# Fitting a helical minibinder to an Hsp20 family protein

The binder covers a surface made of several β-strands and their neighboring loops, where nonpolar side chains lie among polar and charged ones. This surface belongs to an Hsp20 family protein from Candidatus Lokiarchaeota archaeon. Every structure described here is a computed model, and every binding outcome is a prediction from such models rather than a measurement.

Target sequence: MTESIKSEEKPSVEKVEENKPRKRVFTPEFCSYTNEEGNGYLMEIELPGVDKDDILLKMNDENIFITGETDVIRYIGSYALCCPIEPKEARAIYKNGLLKIQAPFKEIELNTIDINVE

Starting binder sequence, 73 residues: SLNNRSKEIVDYLFQAMLKYVVENSDTLTEEKYDKVKEELIEELRERVEEKYRPEALAAFEEFLEFVKDALFN

Predicted structure:
């Protein structure tokens, strides 16, 4: 293979893109547990070095989306939940690079009916 | 809402995009992102049953915009 050498040359070249480096992207570590009462999740997301004001946390009934960044790293994560939650009752606290989220399960209305046995 | 099979396909596609982004973050451009996005949208259309496809596409497009904003804005 001969092209790997040479180098030199030519021209020129222009670049259209900036020289500023882009941040490396990582997916944060995520753990989830059923809470002690058995009626919701306690979840933990590791975001070492991220300032609280640079965290964006979004949730719906079944998903968590998270971003955060430091000067050199960008975190992006997406996590599906097996049991639907009520995102309007979720609470999140961030301390020492650890985001803790508590969210209750979405209430289910039970509609019990008689089944005819033939 | 989506059946379990459609949810699994959508989650797989979420993770496929995140894997691509993580593996290519130092060279990624908006144009490259949009190209992969269109490829994954087409895979979603092929794999998700017609009944569930509009809802699955809406969920996937919302996710794709969230990731794009985090990367480029």
């Amino acid at each position: 293979m001969t092209e790997s050498i040479k180098s030199e040359e030519k021209p020129s070249v222009e670049k259209v893109e900036e020289n500023k480096p882009r941040k490396r992207v990582f997916t944060p570590e995520f753990c989830s547990y059923t809470n002690e009462e058995g009626n919701g999740y306690l979840m933990e997301i590791e975001l070492p070095g991220v300032d609280k004001d640079d965290i964006l946390l979004k949730m719906n009934d079944e998903n968590i989306f998270i971003t955060g960044e430091t000067d050199v790293i960008r975190y992006i994560g997406s996590y599906a939940l097996c049991c639907p939650i009520e995102p309007k009752e979720a609470r999140a606290i961030y301390k020492n690079g650890l985001l803790k989220i508590q969210a209750p399960f979405k209430e289910i209305e039970l509609n019990t009916i008689d089944i005819n046995v033939e | 809402s989506l059946n379990n099979r459609s949810k699994e396909i959508v989650d797989y596609l979420f993770q496929a995009m995140l894997k691509y982004v993580v593996e290519n973050s130092d060279t990624l451009t908006e144009e490259k992102y949009d190209k992969v996005k269109e490829e994954l949208i087409e895979e979603l259309r092929e794999r998700v049953e017609e009944k569930y496809r509009p809802e699955a596409l809406a969920a996937f497009e919302e996710f794709l915009e969230f990731v794009k904003d985090a990367l480029f804005n």

The binder meets the target through helix 1, the loop after it, and helix 3. Each step mutates the working design, meaning the best binder so far, and is judged against it.

## The loop and its neighboring helices

Step 1. Does the S25->T/L28->I/F63->A variant retain less affinity than the starting design?

Result: Yes, it is predicted to retain far less. Originally, the binder's loop residues S25 and L28 hydrogen-bond to target V25 and R22, while F63 on helix 3 rests against target F65 and S78. The variant cannot be placed reliably. Losing the ring is a plausible cause, but the loop mutations may contribute.

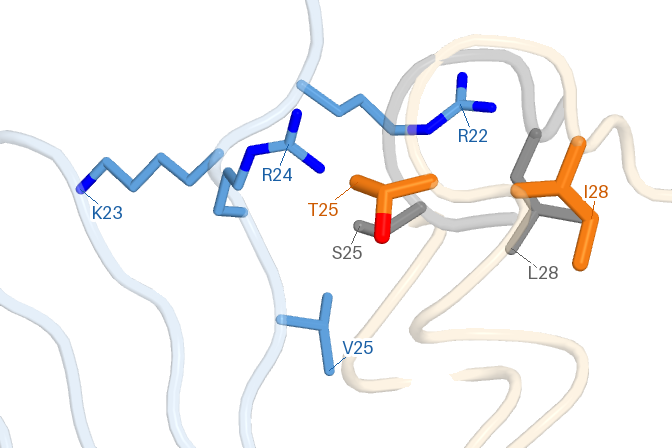
S25->T/L28->I near target R22, K23, R24 and V25, with old side chains gray, new ones orange and target residues blue. These views use one predicted model apiece and draw its polar contacts as dashes; a bond that most other predictions lack is treated as absent in the text.

Step 2. Would L18->R, on helix 1, make the binder bind less well?

Result: Yes, less well in the model. Leucine lies across target I76, G77 and S78. Arginine trades that packing for a hydrogen bond to target T27, and binder A70 loses touch with target I76. The polar bond seems a poor substitute for nonpolar coverage.

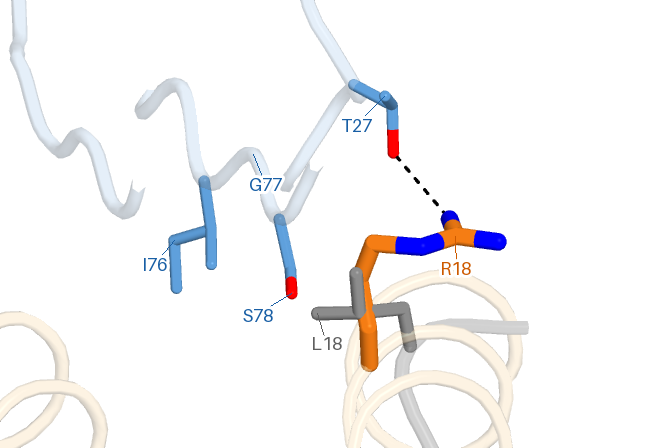
L18->R beside target T27, I76, G77 and S78.

Step 3. Is the A70->R variant, altered on helix 3, a stronger or weaker binder?

Result: Much weaker, by prediction. Alanine fits against target T67 and I76, and its backbone hydrogen-bonds to target R74. Arginine keeps that bond but loses the packing, and the binder shifts. Both its bulk and its positive charge, now close to R74, may be responsible.

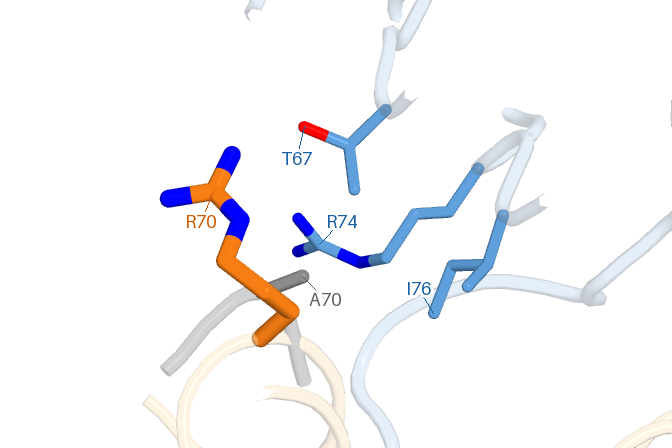
A70->R among target T67, R74 and I76.

Step 4. Could D26->E/F66->Q/L71->Y weaken the interaction?

Result: Yes, a large weakening is expected. Binder D26, in the loop, only grazes the target. On helix 3, however, F66 spans target L56, K58, F65, I66 and T67, and L71 meets target I76. No dependable arrangement emerges for the variant. Removing the broadly engaged ring is a likely cause, though unproven.

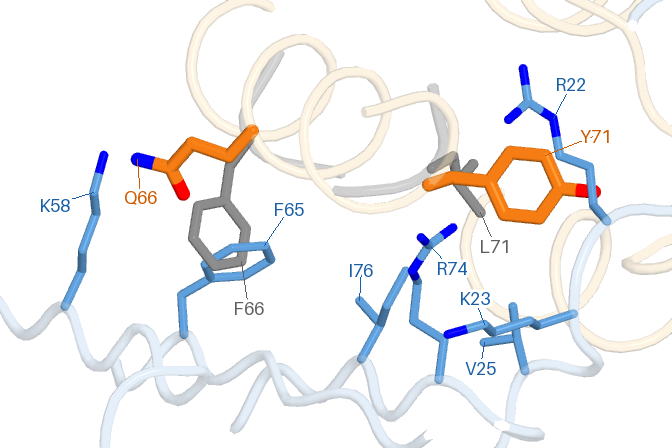
F66->Q/L71->Y with target residues including V25, K58, F65 and I76.

Step 5. Does the L18->N variant hold the target more tightly?

Result: Seemingly not; its modeled grip loosens greatly. Asparagine hydrogen-bonds to target S78 but gives up leucine's packing along that strand, and the binder moves. As with arginine, this suggests that the site prefers a hydrophobic side chain.

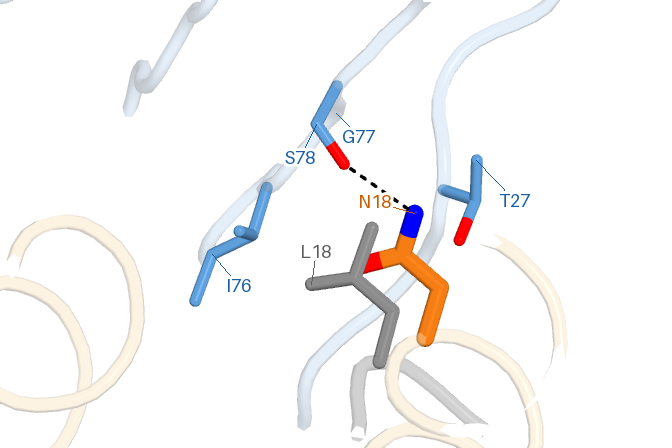
L18->N beside target T27, I76, G77 and S78.

Step 6. Does the V22->A variant, altered late in helix 1, retain less affinity?

Result: No, predicted affinity is about the same. Valine contacts target V25 and F26, whereas alanine hardly reaches V25. The binder shifts, losing some contacts while its S1 and K7 gain bonds to target E62 and C82, which may compensate. The mutation is not kept.

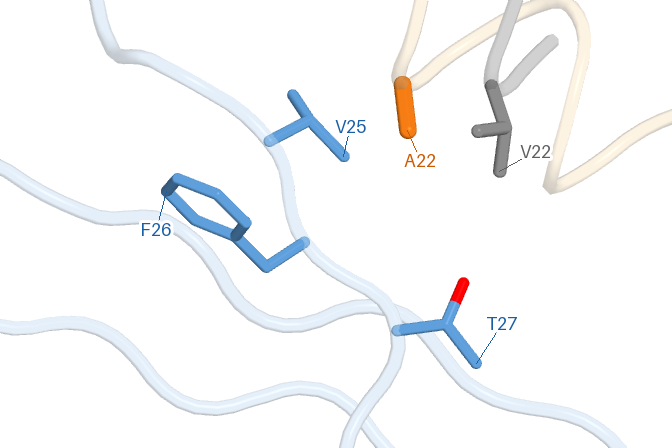
V22->A near target V25, F26 and T27.

Step 7. Would the F63->Q variant bind less well?

Result: Yes, it is computed to bind far less well. Glutamine replaces the ring lying against target F65 and S78 with a flexible amide, and no trustworthy placement remains. Because this mutation comes alone, it points to the binder's F63 as an anchor.

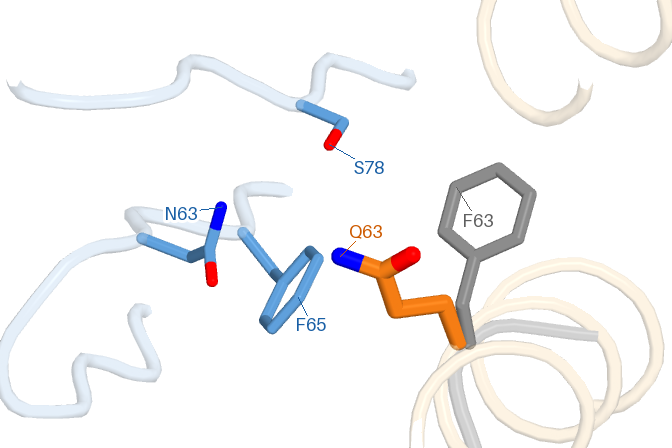
F63->Q, overlaid on the earlier design's pose, near target N63, F65 and S78.

Step 8. Is the V22->P variant a stronger or weaker binder?

Result: Weaker, the model predicts. Proline still touches target V25 and F26, but the binder shifts and its S25 loses the hydrogen bond to the target V25 backbone. Proline lacks a backbone amide hydrogen and may distort the end of helix 1.

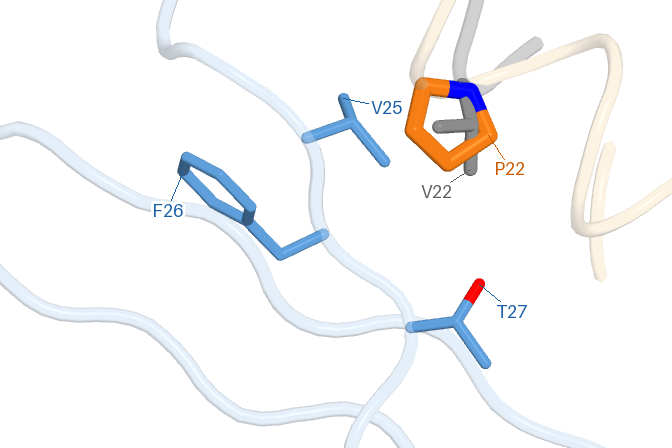
V22->P near target V25, F26 and T27.

## Helices 1 and 3 across the strands

Step 9. Could K7->R/L18->I/L71->Y weaken the interaction?

Result: Yes, predicted binding falls sharply. Arginine preserves the salt bridge from helix 1 to target E62. Isoleucine, branched nearer the backbone than leucine, keeps target I76 but misses G77 and S78. Tyrosine leaves target I76 for R22 and V25. Thinner coverage of the I76 strand may explain the loss, although no mutation is isolated.

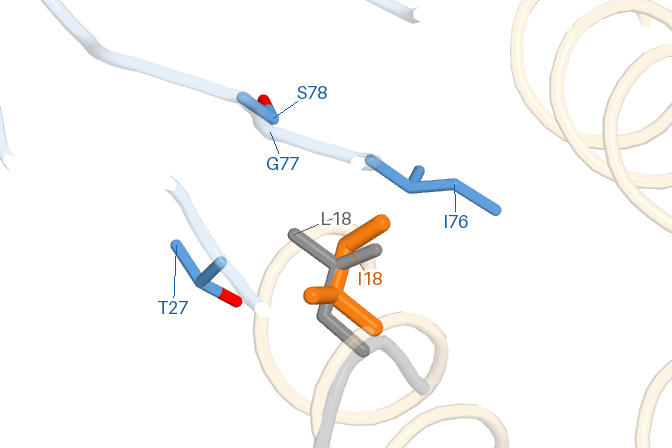
L18->I beside target T27, I76, G77 and S78.

Step 10. Does the V22->S/L28->V/A59->L variant hold the target more tightly?

Result: Seemingly yes, its modeled grip tightens. Serine exchanges valine's packing for a hydrogen bond to the target V25 backbone. Binder V28 keeps the backbone bond to target R22. On helix 3, L59 reaches target N63, where alanine had no steady contact. The new bond and added packing could both help, but their shares are unknown. All three mutations enter the working design.

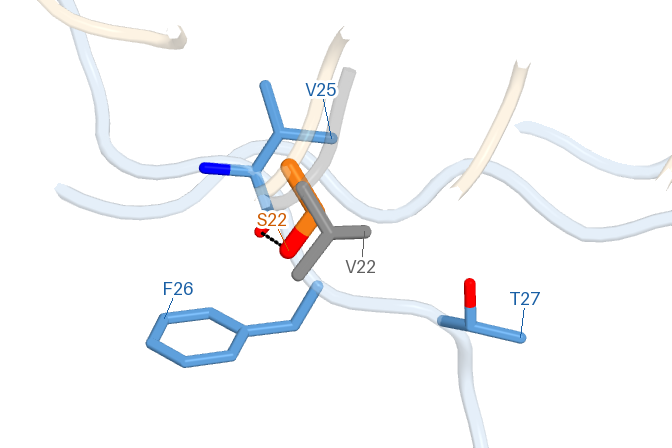
V22->S near target V25, F26 and T27.

Step 11. Does the F66->D variant retain less affinity than this new working design?

Result: Yes, its computed affinity is lower. Aspartate forms a salt bridge with target K58 and still touches F65, but loses the ring's contacts with target L56, I66 and T67. The charge pair apparently cannot repay that lost surface.

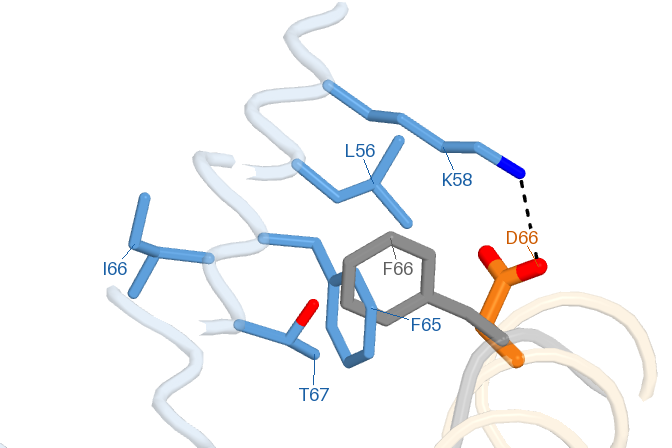
F66->D among target L56, K58, F65, I66 and T67.

Step 12. Would the F63->L variant bind less well?

Result: Yes, far less well by prediction. With leucine replacing the ring against target F65 and S78, the model finds no convincing complex. Since both leucine and glutamine fail here, hydrophobicity alone seems insufficient; phenylalanine's size and flat shape probably matter.

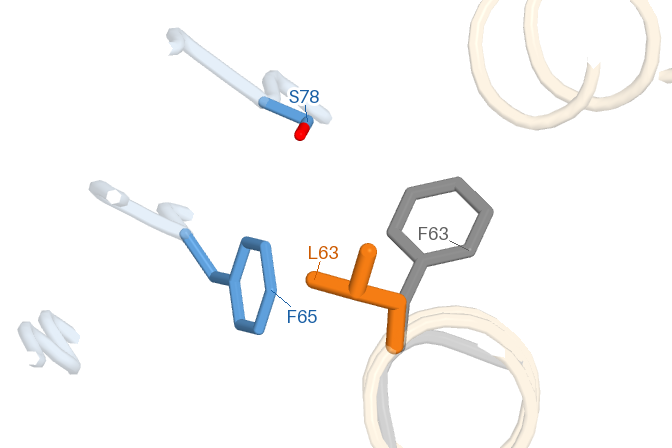
F63->L, overlaid on the earlier design's pose, near target F65 and S78.

## Around target T67 and I76

Step 13. Is the K7->E/V67->G/L71->A variant a stronger or weaker binder?

Result: It is expected to be much weaker. Glutamate turns the salt bridge with target E62 into a meeting of negative charges. Glycine and alanine scarcely reach target I76, which the larger side chains covered, and the binder shifts. Repulsion, lost packing and glycine's tendency to loosen helices could all contribute.

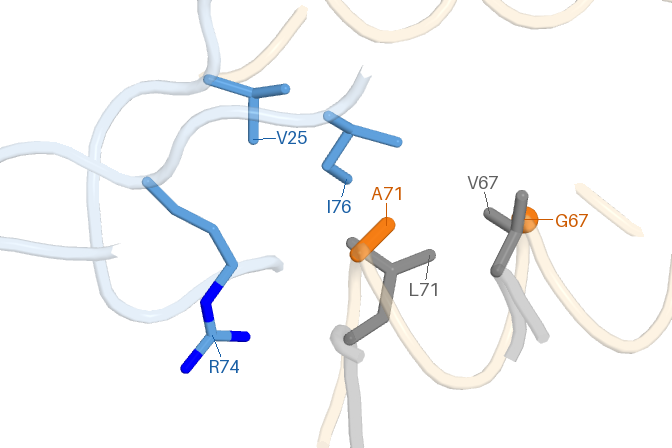
V67->G/L71->A near target V25, R74 and I76.

Step 14. Could A70->Q weaken the interaction?

Result: Yes, the predicted weakening is large. Glutamine keeps alanine's contacts with target T67 and R74 and adds a hydrogen bond to T67, yet loses target I76. Neutral glutamine suffers as arginine did, so limited room is a likelier shared explanation than charge.

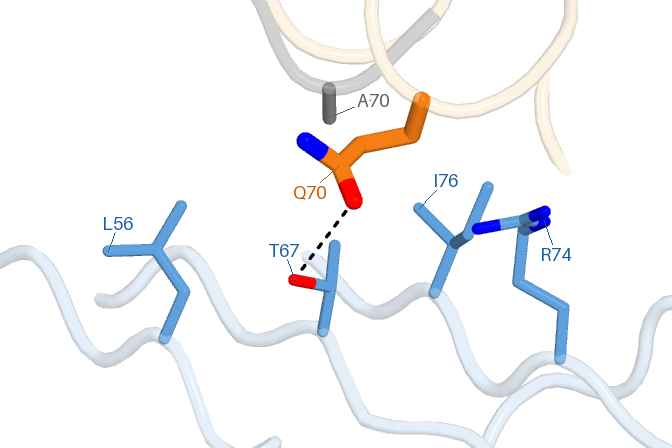
A70->Q among target L56, T67, R74 and I76.

Step 15. Does the S25->T/V67->I/A70->L variant hold the target more tightly?

Result: Seemingly not; its computed grip is far looser. Threonine engages target R22 but drops serine's bond to the target V25 backbone. Isoleucine still meets target I76, while the new leucine loses alanine's contact there. Binder L18 also slips off target G77 and S78. Crowding at binder position 70 would fit earlier steps, but the other mutations may share the blame.

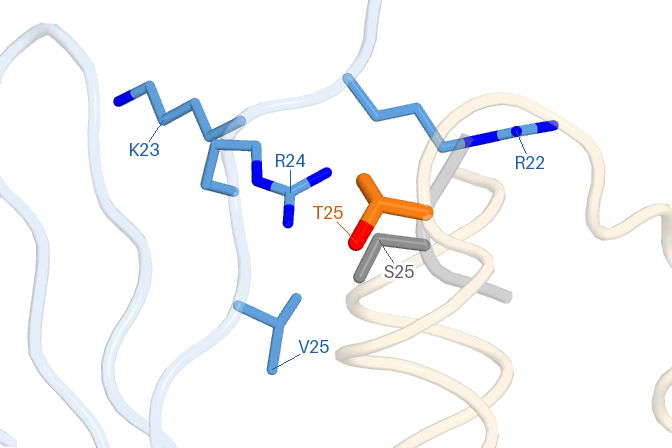
S25->T near target R22, K23, R24 and V25.

## Around target F65

Step 16. Does the F14->M variant, altered on helix 1, retain less affinity?

Result: No, it is predicted to hold more. In the working design, phenylalanine touches target F65 and S78; methionine touches only F65. The contacts do not explain the gain, though a flexible side chain might fit more comfortably. The mutation joins the working design.

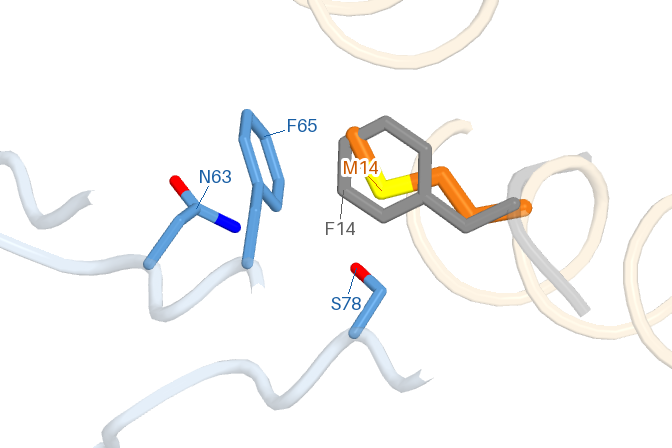
F14->M beside target N63, F65 and S78.

Step 17. Would the T29->R/F63->Y/A70->Q variant bind less well?

Result: Yes, modeled binding is much poorer. In the loop, where threonine made little contact, arginine pairs with target E18 but approaches the like-charged K20. Tyrosine keeps target F65 and loses S78, while glutamine again loses target I76. Binder M14, L59 and E62 also lose packing. A70->Q was damaging alone, so the other mutations cannot be judged separately.

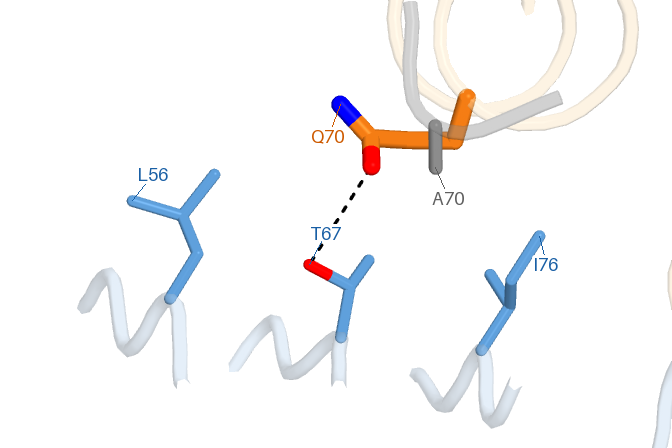
A70->Q among target L56, T67 and I76.

## The whole interface

The best design comes from step 16 and carries F14->M/V22->S/L28->V/A59->L. It is predicted to bind far better than the starting design, and its interface is modeled with confidence.

Final binder sequence: SLNNRSKEIVDYLMQAMLKYVSENSDTVTEEKYDKVKEELIEELRERVEEKYRPEALALFEEFLEFVKDALFN

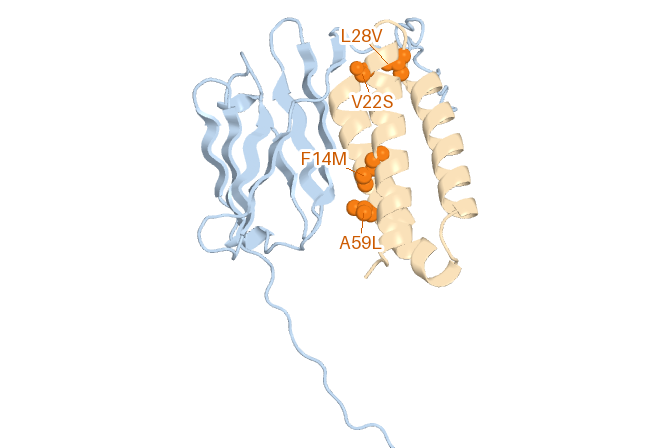
The final complex, with the target pale blue, the binder pale orange and side chains that differ from the start as orange spheres.

The predictions favor closely fitted nonpolar coverage of the target's strands. On the binder, that means phenylalanine at 63 against target F65 and S78, phenylalanine at 66 across the patch around target K58 and T67, leucine at 18 along target I76 to S78, and a small alanine at 70. Methionine is preferred to phenylalanine at binder position 14.

Support for other binder features comes only from combined mutations: V67 and L71 against target I76, L59 against target N63, a positive residue at 7 opposite target E62, and serines at 22 and 25 bonding to the target V25 backbone. Binder position 22 also tolerates alanine.

The predictions disfavor added bulk at binder position 70, proline at 22, loss of the ring at 63 or 66, and polar replacements at 18. At positions 18, 66 and 70, a new hydrogen bond or salt bridge does not appear to make up for lost packing.